Changing a minibinder against Small ubiquitin-related modifier, round by round

The target is Small ubiquitin-related modifier: MANEKPKEGVKTENNDHINLKVAGQDGSVVQFKIKRHIPLSKLMKAYCERQGLSMRQIRFRFDGQPINETDTPAQLEMEDEDTIDVFQQQTGGVY

The starting binder, our first parent sequence, is: SLSLSEQREAGEQAINDAVAIVVLMDIKEPELILAYIREAAREARRMGVKASIVADWIARNIRSMVEIIEADDPGELEAGLRRIIEELRNQ

The two are predicted to dock like this:
Amino acid sequence: MANEKPKEGVKTENNDHINLKVAGQDGSVVQFKIKRHIPLSKLMKAYCERQGLSMRQIRFRFDGQPINETDTPAQLEMEDEDTIDVFQQQTGGVY
Amino acid sequence: SLSLSEQREAGEQAINDAVAIVVLMDIKEPELILAYIREAAREARRMGVKASIVADWIARNIRSMVEIIEADDPGELEAGLRRIIEELRNQ
């Protein structure tokens, strides 16, 4: 009778998702859980909405590289507890 | 204690956080989970439950609901959501 029970191994063999930290220049950290196939643009939008920021005001980087709108955690080979860095953007200019 | 304005803002932030989780986790029954969370938050406000308690309840229970959905057990999802709403009433 126990063969139809859900999954006693739900905890460890479920690796469809990871926890990502988004670190601001002010030392703030916001954590998001995201499925590995979901575009990071959705995470970036959720971050901006939570922080009251516009996507135009900031840039996101992983391992020093800009994150493109179609990048996913799987494509960038992100692992659990990885950090995305947020930087203020030089809107329309070059420094 | 929080003012009515501050309680409303905390409740809206908790719901916005739940929406982000639903989107980022690509769950199977997003409308069902969000409907239950909104109903629970509305009932908690009617009962005078502090916004911080509602926000913590949402954050804790949305993660449990995601785990149940990932296990592909929709019967447990509905039962779990009902239990969670009843537990909030006992706050």
């Amino acid at each position: 009778m126990a063969n139809e029970k859900p999954k006693e191994g739900v905890k460890t063999e479920n690796n469809d998702h990871i926890n990502l930290k988004v670190a601001g220049q002010d030392g703030s950290v916001v954590q998001f859980k995201i499925k590995r196939h979901i575009p990071l643009s959705k995470l970036m939008k959720a971050y901006c909405e939570r922080q009251g920021l516009s996507m135009r005001q900031i840039r996101f980087r992983f391992d020093g590289q800009p994150i493109n709108e179609t990048d996913t955690p799987a494509q960038l080979e992100m692992e659990d507890e990885d950090t995305i860095d947020v930087f203020q953007q030089q809107t329309g200019g070059v420094y | 204690s929080l003012s009515l304005s501050e309680q409303r803002e905390a409740g809206e932030q908790a719901i916005n956080d739940a929406v982000a989780i639903v989107v980022l986790m690509d769950i199977k029954e997003p409308e069902l989970i969000l409907a239950y969370i909104r109903e629970a938050a509305r009932e908690a406000r009617r009962m005078g439950v502090k916004a911080s308690i509602v926000a913590d309840w949402i954050a804790r229970n949305i993660r449990s609901m995601v785990e149940i959905i990932e296990a592909d057990d929709p019967g447990e999802l509905e039962a779990g959501l009902r239990r969670i709403i009843e537990e909030l009433r006992n706050q």

All structures and outcomes here are computed rather than measured, so experiments might show different effects on binding.

Q: The first round makes M25Y in the binder's first helix. Met25 rests against the target's His17, Lys33, Ile34 and Lys35, with a backbone hydrogen bond to Lys35. What happens to predicted binding?

A: It likely goes down, and the parent sequence stays. The variant cannot be placed reliably on the target. Perhaps flexible methionine follows this surface in a way a rigid ring cannot.

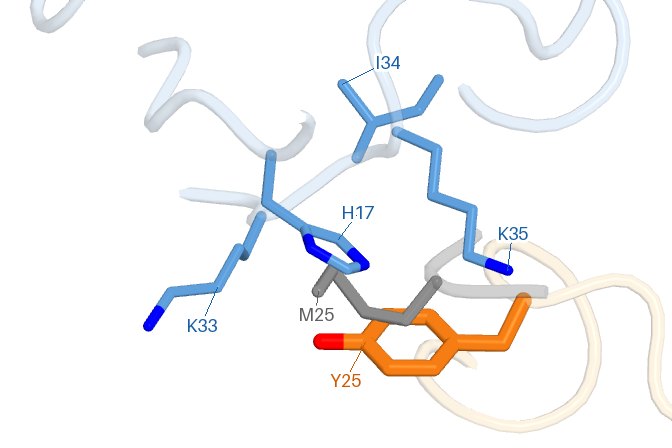
M25Y is shown with the old side chain in gray, the new one in orange, and target His17, Lys33, Ile34 and Lys35 in blue. In every panel, a dashed line is a polar contact in that particular model; the text counts only contacts that most of the models share.

Q: Next come L24Y and D26E. Binder Leu24, in the first helix, nestles among target Phe32, Ile34, Lys42 and Leu43 and hydrogen-bonds to Lys35, backbone to backbone. Binder Asp26, in the following loop, touches target Ile38 and hydrogen-bonds to His37. Is the result a better or a worse binder?

A: A worse one, by prediction, with no dependable binding position. Tyrosine may crowd a nonpolar patch, or the longer glutamate may overshoot its partner.

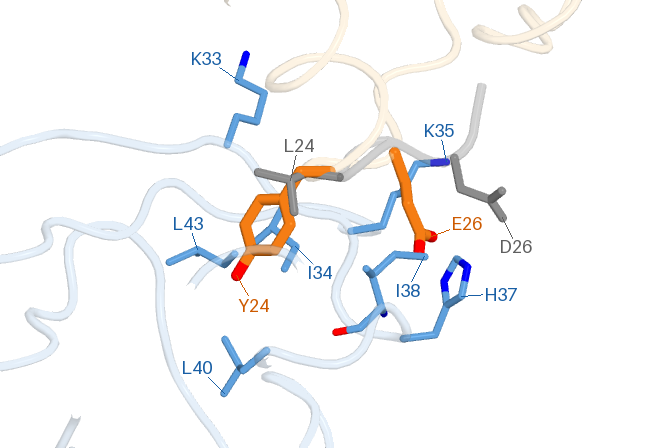
L24Y and D26E are overlaid on the parent's pose, near target residues including Ile34, Lys35, His37 and Ile38.

Q: L24K alters the same leucine, while E70I replaces a binder loop glutamate that forms a salt bridge with target Lys35. Does the pair reduce affinity?

A: Yes, predicted affinity decreases, and the arrangement of the complex is uncertain. Putting a charge among nonpolar side chains could be costly, as could removing the salt bridge.

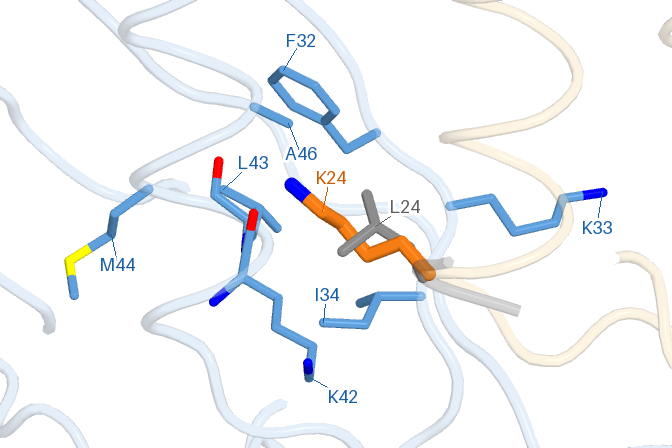
L24K is overlaid on the parent's pose, near target residues including Phe32, Ile34, Lys42 and Leu43.

Q: At those same binder positions, L24F keeps the packing residue nonpolar, and E70K reverses the charge facing target Lys35. Is this harmful or helpful to the complex?

A: Harmful, in the prediction, which settles on no clear pose. The ring may be the wrong shape, or the new lysine may be repelled by the target's lysines.

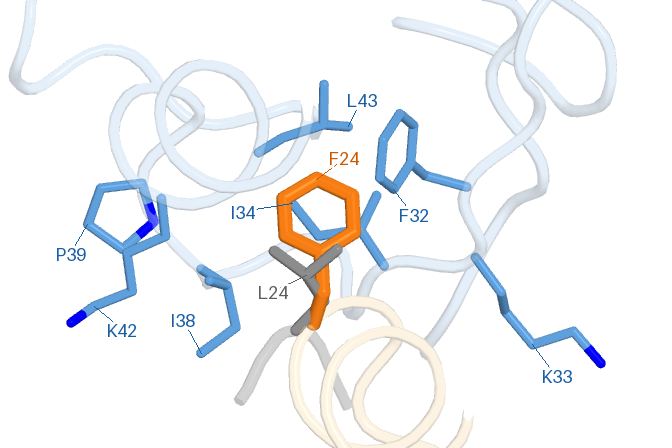
L24F is overlaid on the parent's pose, near target residues including Phe32, Ile34, Ile38 and Leu43.

Q: E12R reverses the charge of binder Glu12, a first-helix residue with no lasting target contact. Does the variant retain, exceed or fall short of the parent sequence's binding?

A: It is predicted to exceed it by far, and E12R is carried forward. Arg12 hydrogen-bonds to the backbone of target Glu49, the binder shifts, and binder Glu70 gains a salt bridge with target Lys42. Arginine's long reach and hydrogen-bond donors plausibly give the binder another anchor on the target's helix.

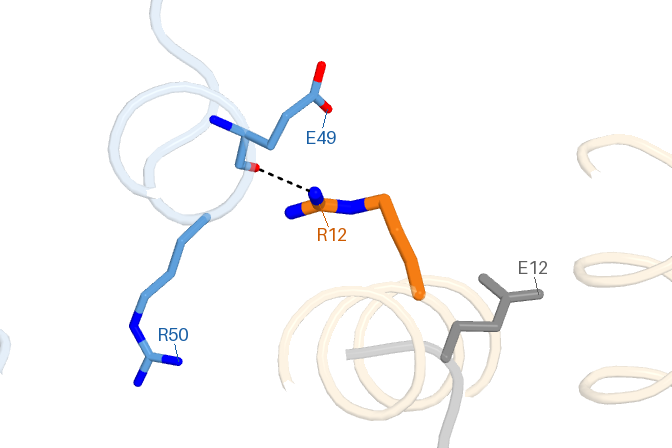
E12R is shown with target Glu49 and Arg50.

Q: L32E puts a charge in the binder's second helix, where Leu32 has no regular contact with the target. Does it sacrifice binding strength?

A: No, predicted strength is about preserved. Glu32 does not engage the target either, which probably explains the indifference. The parent sequence keeps leucine.

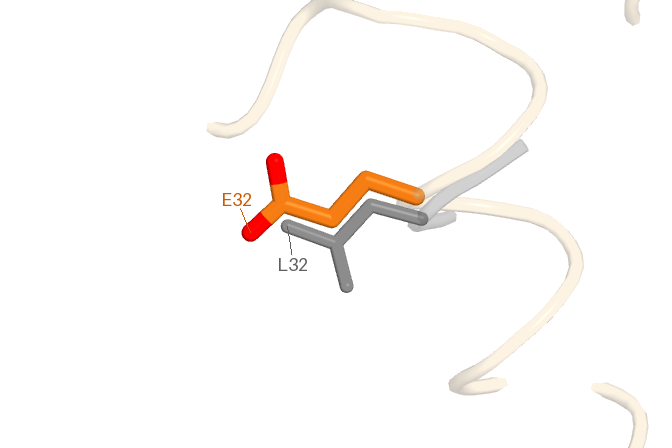
L32E is shown with no target residue close enough to draw.

Q: R12K replaces the arginine bonded to target Glu49, and L24Q replaces the leucine lying against target Phe32, Ile34, Lys42 and Leu43. What happens to binding?

A: It is predicted to drop sharply, leaving no trustworthy pose. Lysine may not reproduce arginine's hydrogen bonding, and polar glutamine may suit the nonpolar patch poorly. This round cannot separate the two.

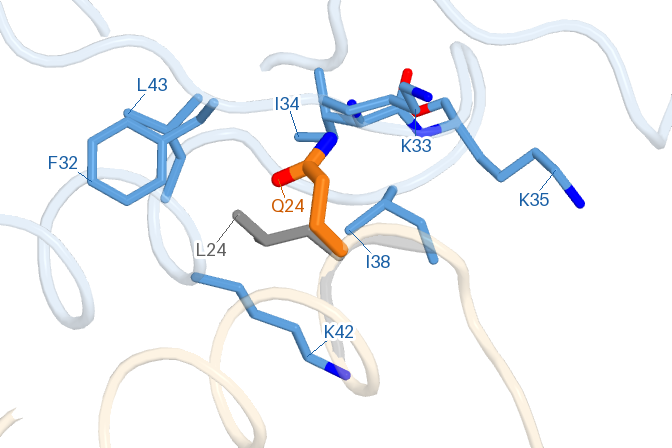
L24Q is overlaid on the parent's pose, near target residues including Phe32, Ile34, Lys42 and Leu43.

Q: Consider N16H with M25Q. In the binder's first helix, Asn16 only grazes target Glu49, while Met25 covers target His17, Lys33, Ile34 and Lys35. Would you expect a better or a worse binder?

A: A far worse one is predicted. Binder His16 lies against target Ala46, Glu49 and Arg50, hydrogen-bonding to Glu49 and the Ala46 backbone, but binder Gln25 reaches only target His17. The lost methionine packing may outweigh the new bonds, though histidine could carry its own cost.

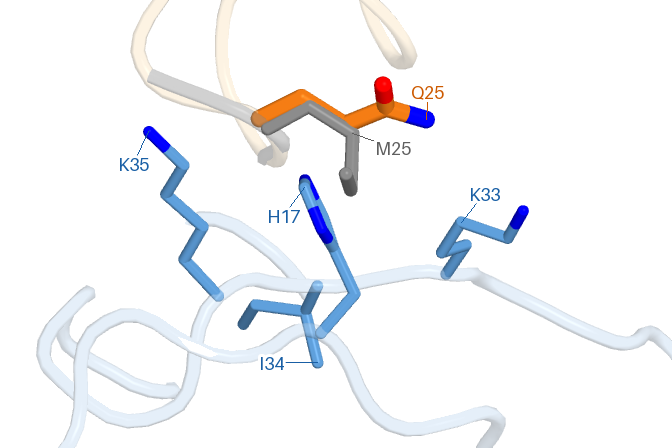
M25Q is shown with target His17, Lys33, Ile34 and Lys35.

Q: Q13L replaces a first-helix glutamine that hydrogen-bonds to the backbone of target Arg50. I68W replaces a third-helix isoleucine that just brushes target Lys45. Do they reduce affinity?

A: No, predicted affinity increases, and both join the parent sequence. Binder Leu13 leans on target Arg50, binder Trp68 covers target Lys45 and Ala46, and binder Arg12 adds a hydrogen bond to the target's Arg50 backbone. Lysine and arginine have long hydrocarbon stems, so nonpolar packing against them may explain the gain, though neither change is tested alone.

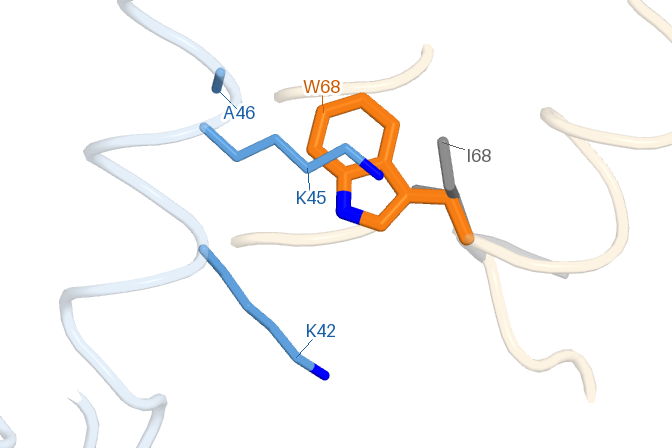
I68W is shown with target Lys42, Lys45 and Ala46.

Q: R12V and L24A shorten two binder side chains: the arginine bonded to the backbone of target Glu49 and Arg50, and the leucine in the patch around target Phe32. Is that harmful or helpful?

A: Very harmful, as computed, and the binder has no reliable placement. Valine's side chain cannot form hydrogen bonds, and alanine probably leaves the patch underfilled.

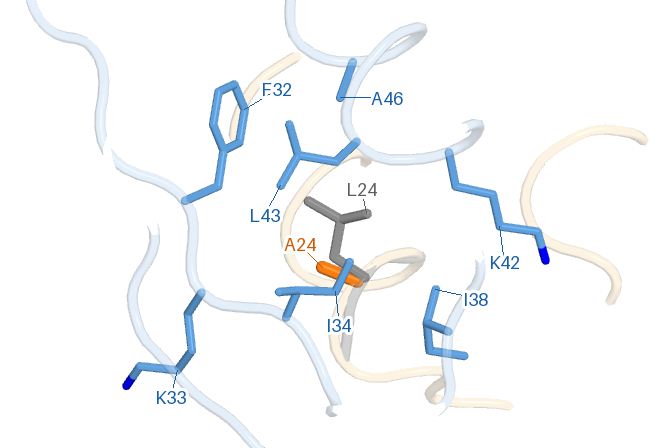
L24A is overlaid on the parent's pose, near target residues including Phe32, Ile34, Leu43 and Ala46.

Q: L13F enlarges the binder leucine resting on target Arg50, and L24V trims the one beside target Phe32, Ile34, Lys42 and Leu43. Does binding match, exceed or fall short of the parent sequence's?

A: Predicted binding falls far short, with no convincing pose. Both replacements are nonpolar, so shape seems to matter: valine may reach too little, or phenylalanine may take too much room.

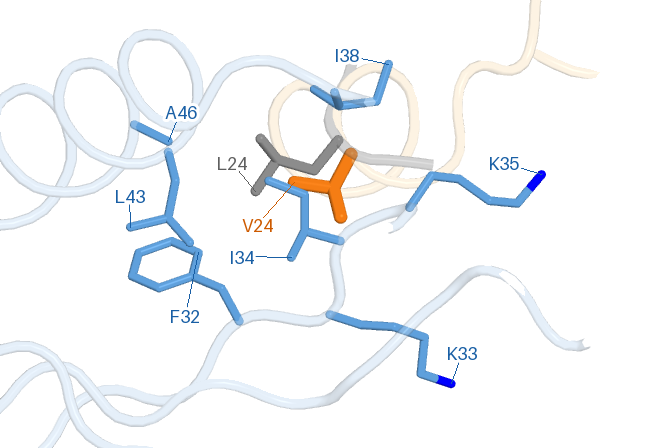
L24V is overlaid on the parent's pose, near target residues including Phe32, Ile34 and Leu43.

Q: N16V now accompanies L32E. Binder Asn16 skims target Glu49, and binder Leu32 makes no sustained contact. Does this combination sacrifice binding strength?

A: No, modelled strength improves, and both changes are kept. Binder Val16 fits against target Glu49 and Arg50, and binder Trp68 now reaches Glu49 too. Binder Glu32 remains unengaged and was neutral alone, so valine is the likelier cause, perhaps by adding compact packing against the stems of those charged residues.

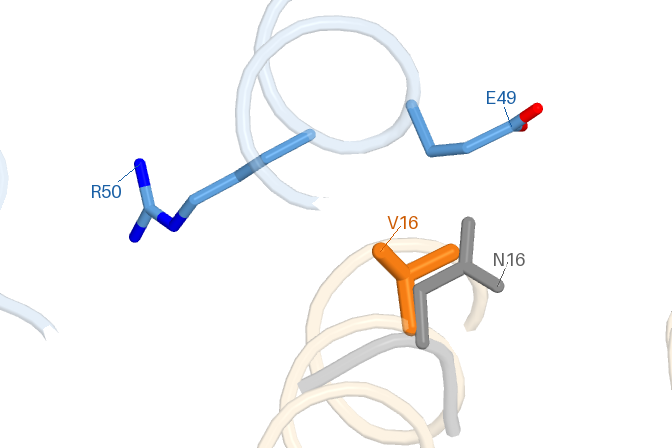
N16V is shown with target Glu49 and Arg50.

Q: M47R and W57F fall in the binder's second and third helices, where neither old residue consistently meets the target. What happens to predicted binding?

A: It likely stays put, and neither change is adopted. The new side chains also lack stable target contacts. Binder Ala20 gains packing against target Phe32, which the contacts at the changed positions do not explain.

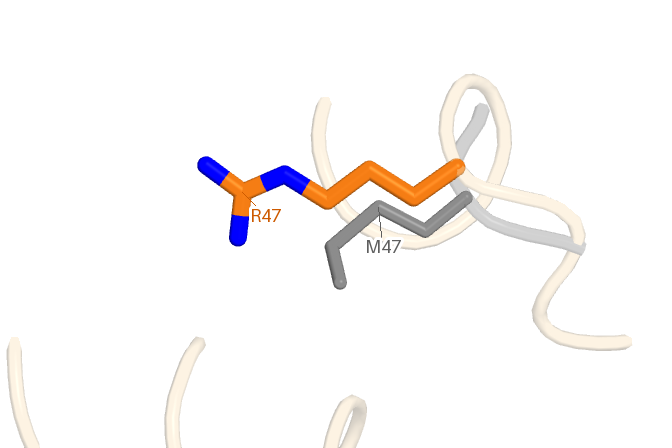
M47R is shown with no target residue near enough to draw.

Q: D17N removes the charge from binder Asp17, which forms a salt bridge from the first helix to target Arg50. Does it make a better or a worse binder?

A: Neither; the prediction is comparable, and the parent sequence keeps aspartate. Asn17 hydrogen-bonds to the same arginine, suggesting that a neutral polar partner is enough here.

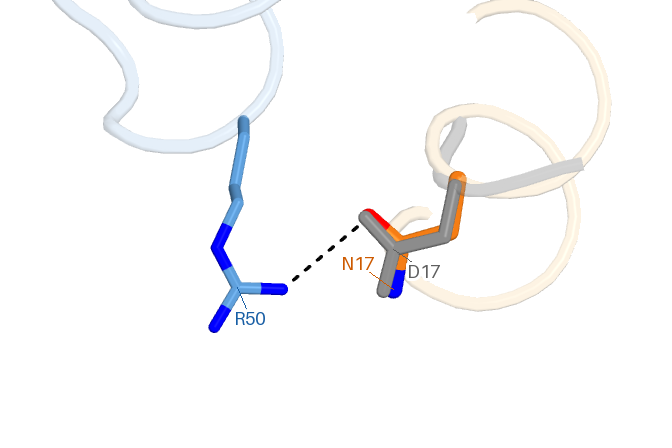
D17N is shown with target Arg50.

Q: V16T and V23D make two first-helix valines polar. Binder Val16 sits against target Glu49 and Arg50, and binder Val23 against target Lys42. Is affinity reduced?

A: Yes, computed affinity decreases greatly. Binder Thr16 hardly reaches target Glu49, and binder Asp23 touches target Lys42 without forming a salt bridge. Binder Arg12 also loses its bond to target Arg50, and binder Trp68 its contact with target Ala46. Either polar replacement may loosen the fit along the target's helix.

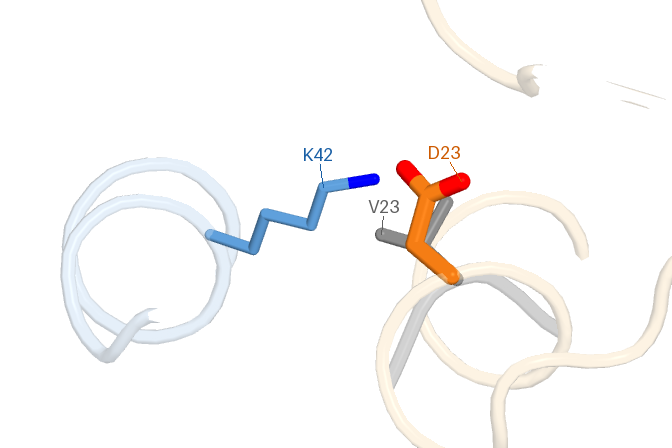
V23D is shown with target Lys42.

Q: R12P puts proline where the binder's arginine hydrogen-bonds to the backbone of target Glu49 and Arg50. Is it harmful or helpful to the complex?

A: Harmful, by prediction. Pro12 keeps no hold on the target, and binder Trp68 loses contact with target Glu49. The missing hydrogen bonds are a likely reason, and proline may also disturb the binder's helix.

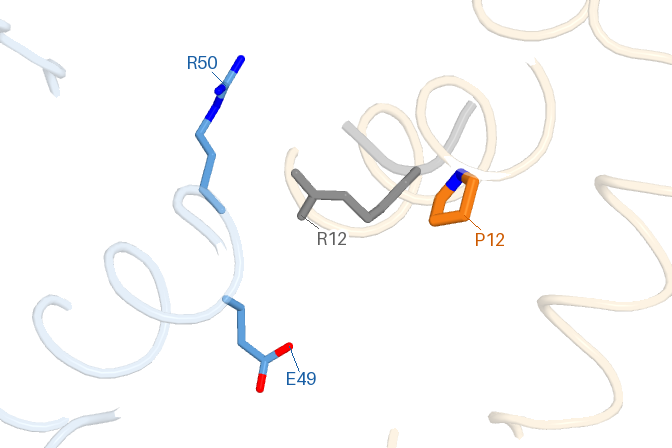
R12P is shown with target Glu49 and Arg50.

Q: A20F and V23W add aromatic rings to the first helix. Binder Ala20 lightly touches target Phe32 and Ala46, and binder Val23 rests on target Lys42. Does the variant retain, exceed or fall short of the parent sequence's binding?

A: It is expected to fall far short. Binder Phe20 meets target Ala46, Glu49 and Arg50, and binder Trp23 meets target Lys42 and Lys45. However, binder Arg12 loses its bonds to the target's backbone, and binder Val16 parts from target Glu49. The added bulk may prop the helix away from its anchors.

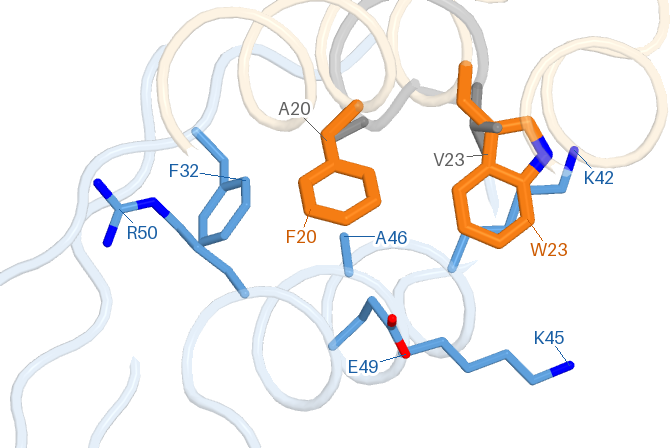
A20F and V23W are shown with target Phe32, Lys42, Lys45, Ala46, Glu49 and Arg50.

The best design overall carries E12R, Q13L, N16V, L32E and I68W. It ranks far above the start and has a confidently predicted interface. Its sequence is: SLSLSEQREAGRLAIVDAVAIVVLMDIKEPEEILAYIREAAREARRMGVKASIVADWIARNIRSMVEWIEADDPGELEAGLRRIIEELRNQ

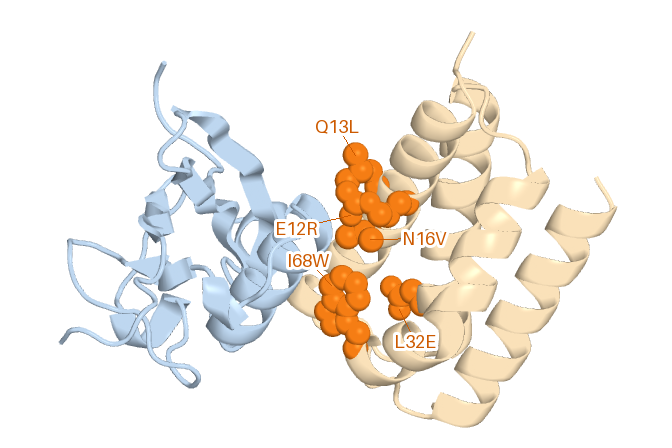
The whole final complex is shown with the target in pale blue, the binder in pale orange, and side chains that differ from the start as orange spheres.

The predictions favor a binder whose first helix holds two neighboring parts of the target. At one, binder Leu24 fills the patch around target Phe32, Ile34 and Leu43, binder Met25 lies across the target's strands, and the adjoining binder Asp26 meets target His37 and Ile38. Leucine and flexible methionine are the preferred side chains here. Every variant replacing either fares worse, although Leu24 is never changed alone.

At the other, along the target's helix, the predictions favor arginine at binder position 12 to bond with the backbone of target Glu49 and Arg50. They also favor nonpolar packing from binder Leu13, Val16, Val23 and Trp68, despite the many charged target residues there. Binder Glu70 pairs with target Lys42, and either aspartate or asparagine at binder position 17 can partner target Arg50. Binder positions 32, 47 and 57 tolerate the changes tried.

In the binder, the predictions argue against proline at 12 and tyrosine at 25. On the less direct evidence of paired changes, they also argue against resizing Leu24, putting polar residues at 16, 23, 24 or 25, and placing large rings at 20 and 23 together.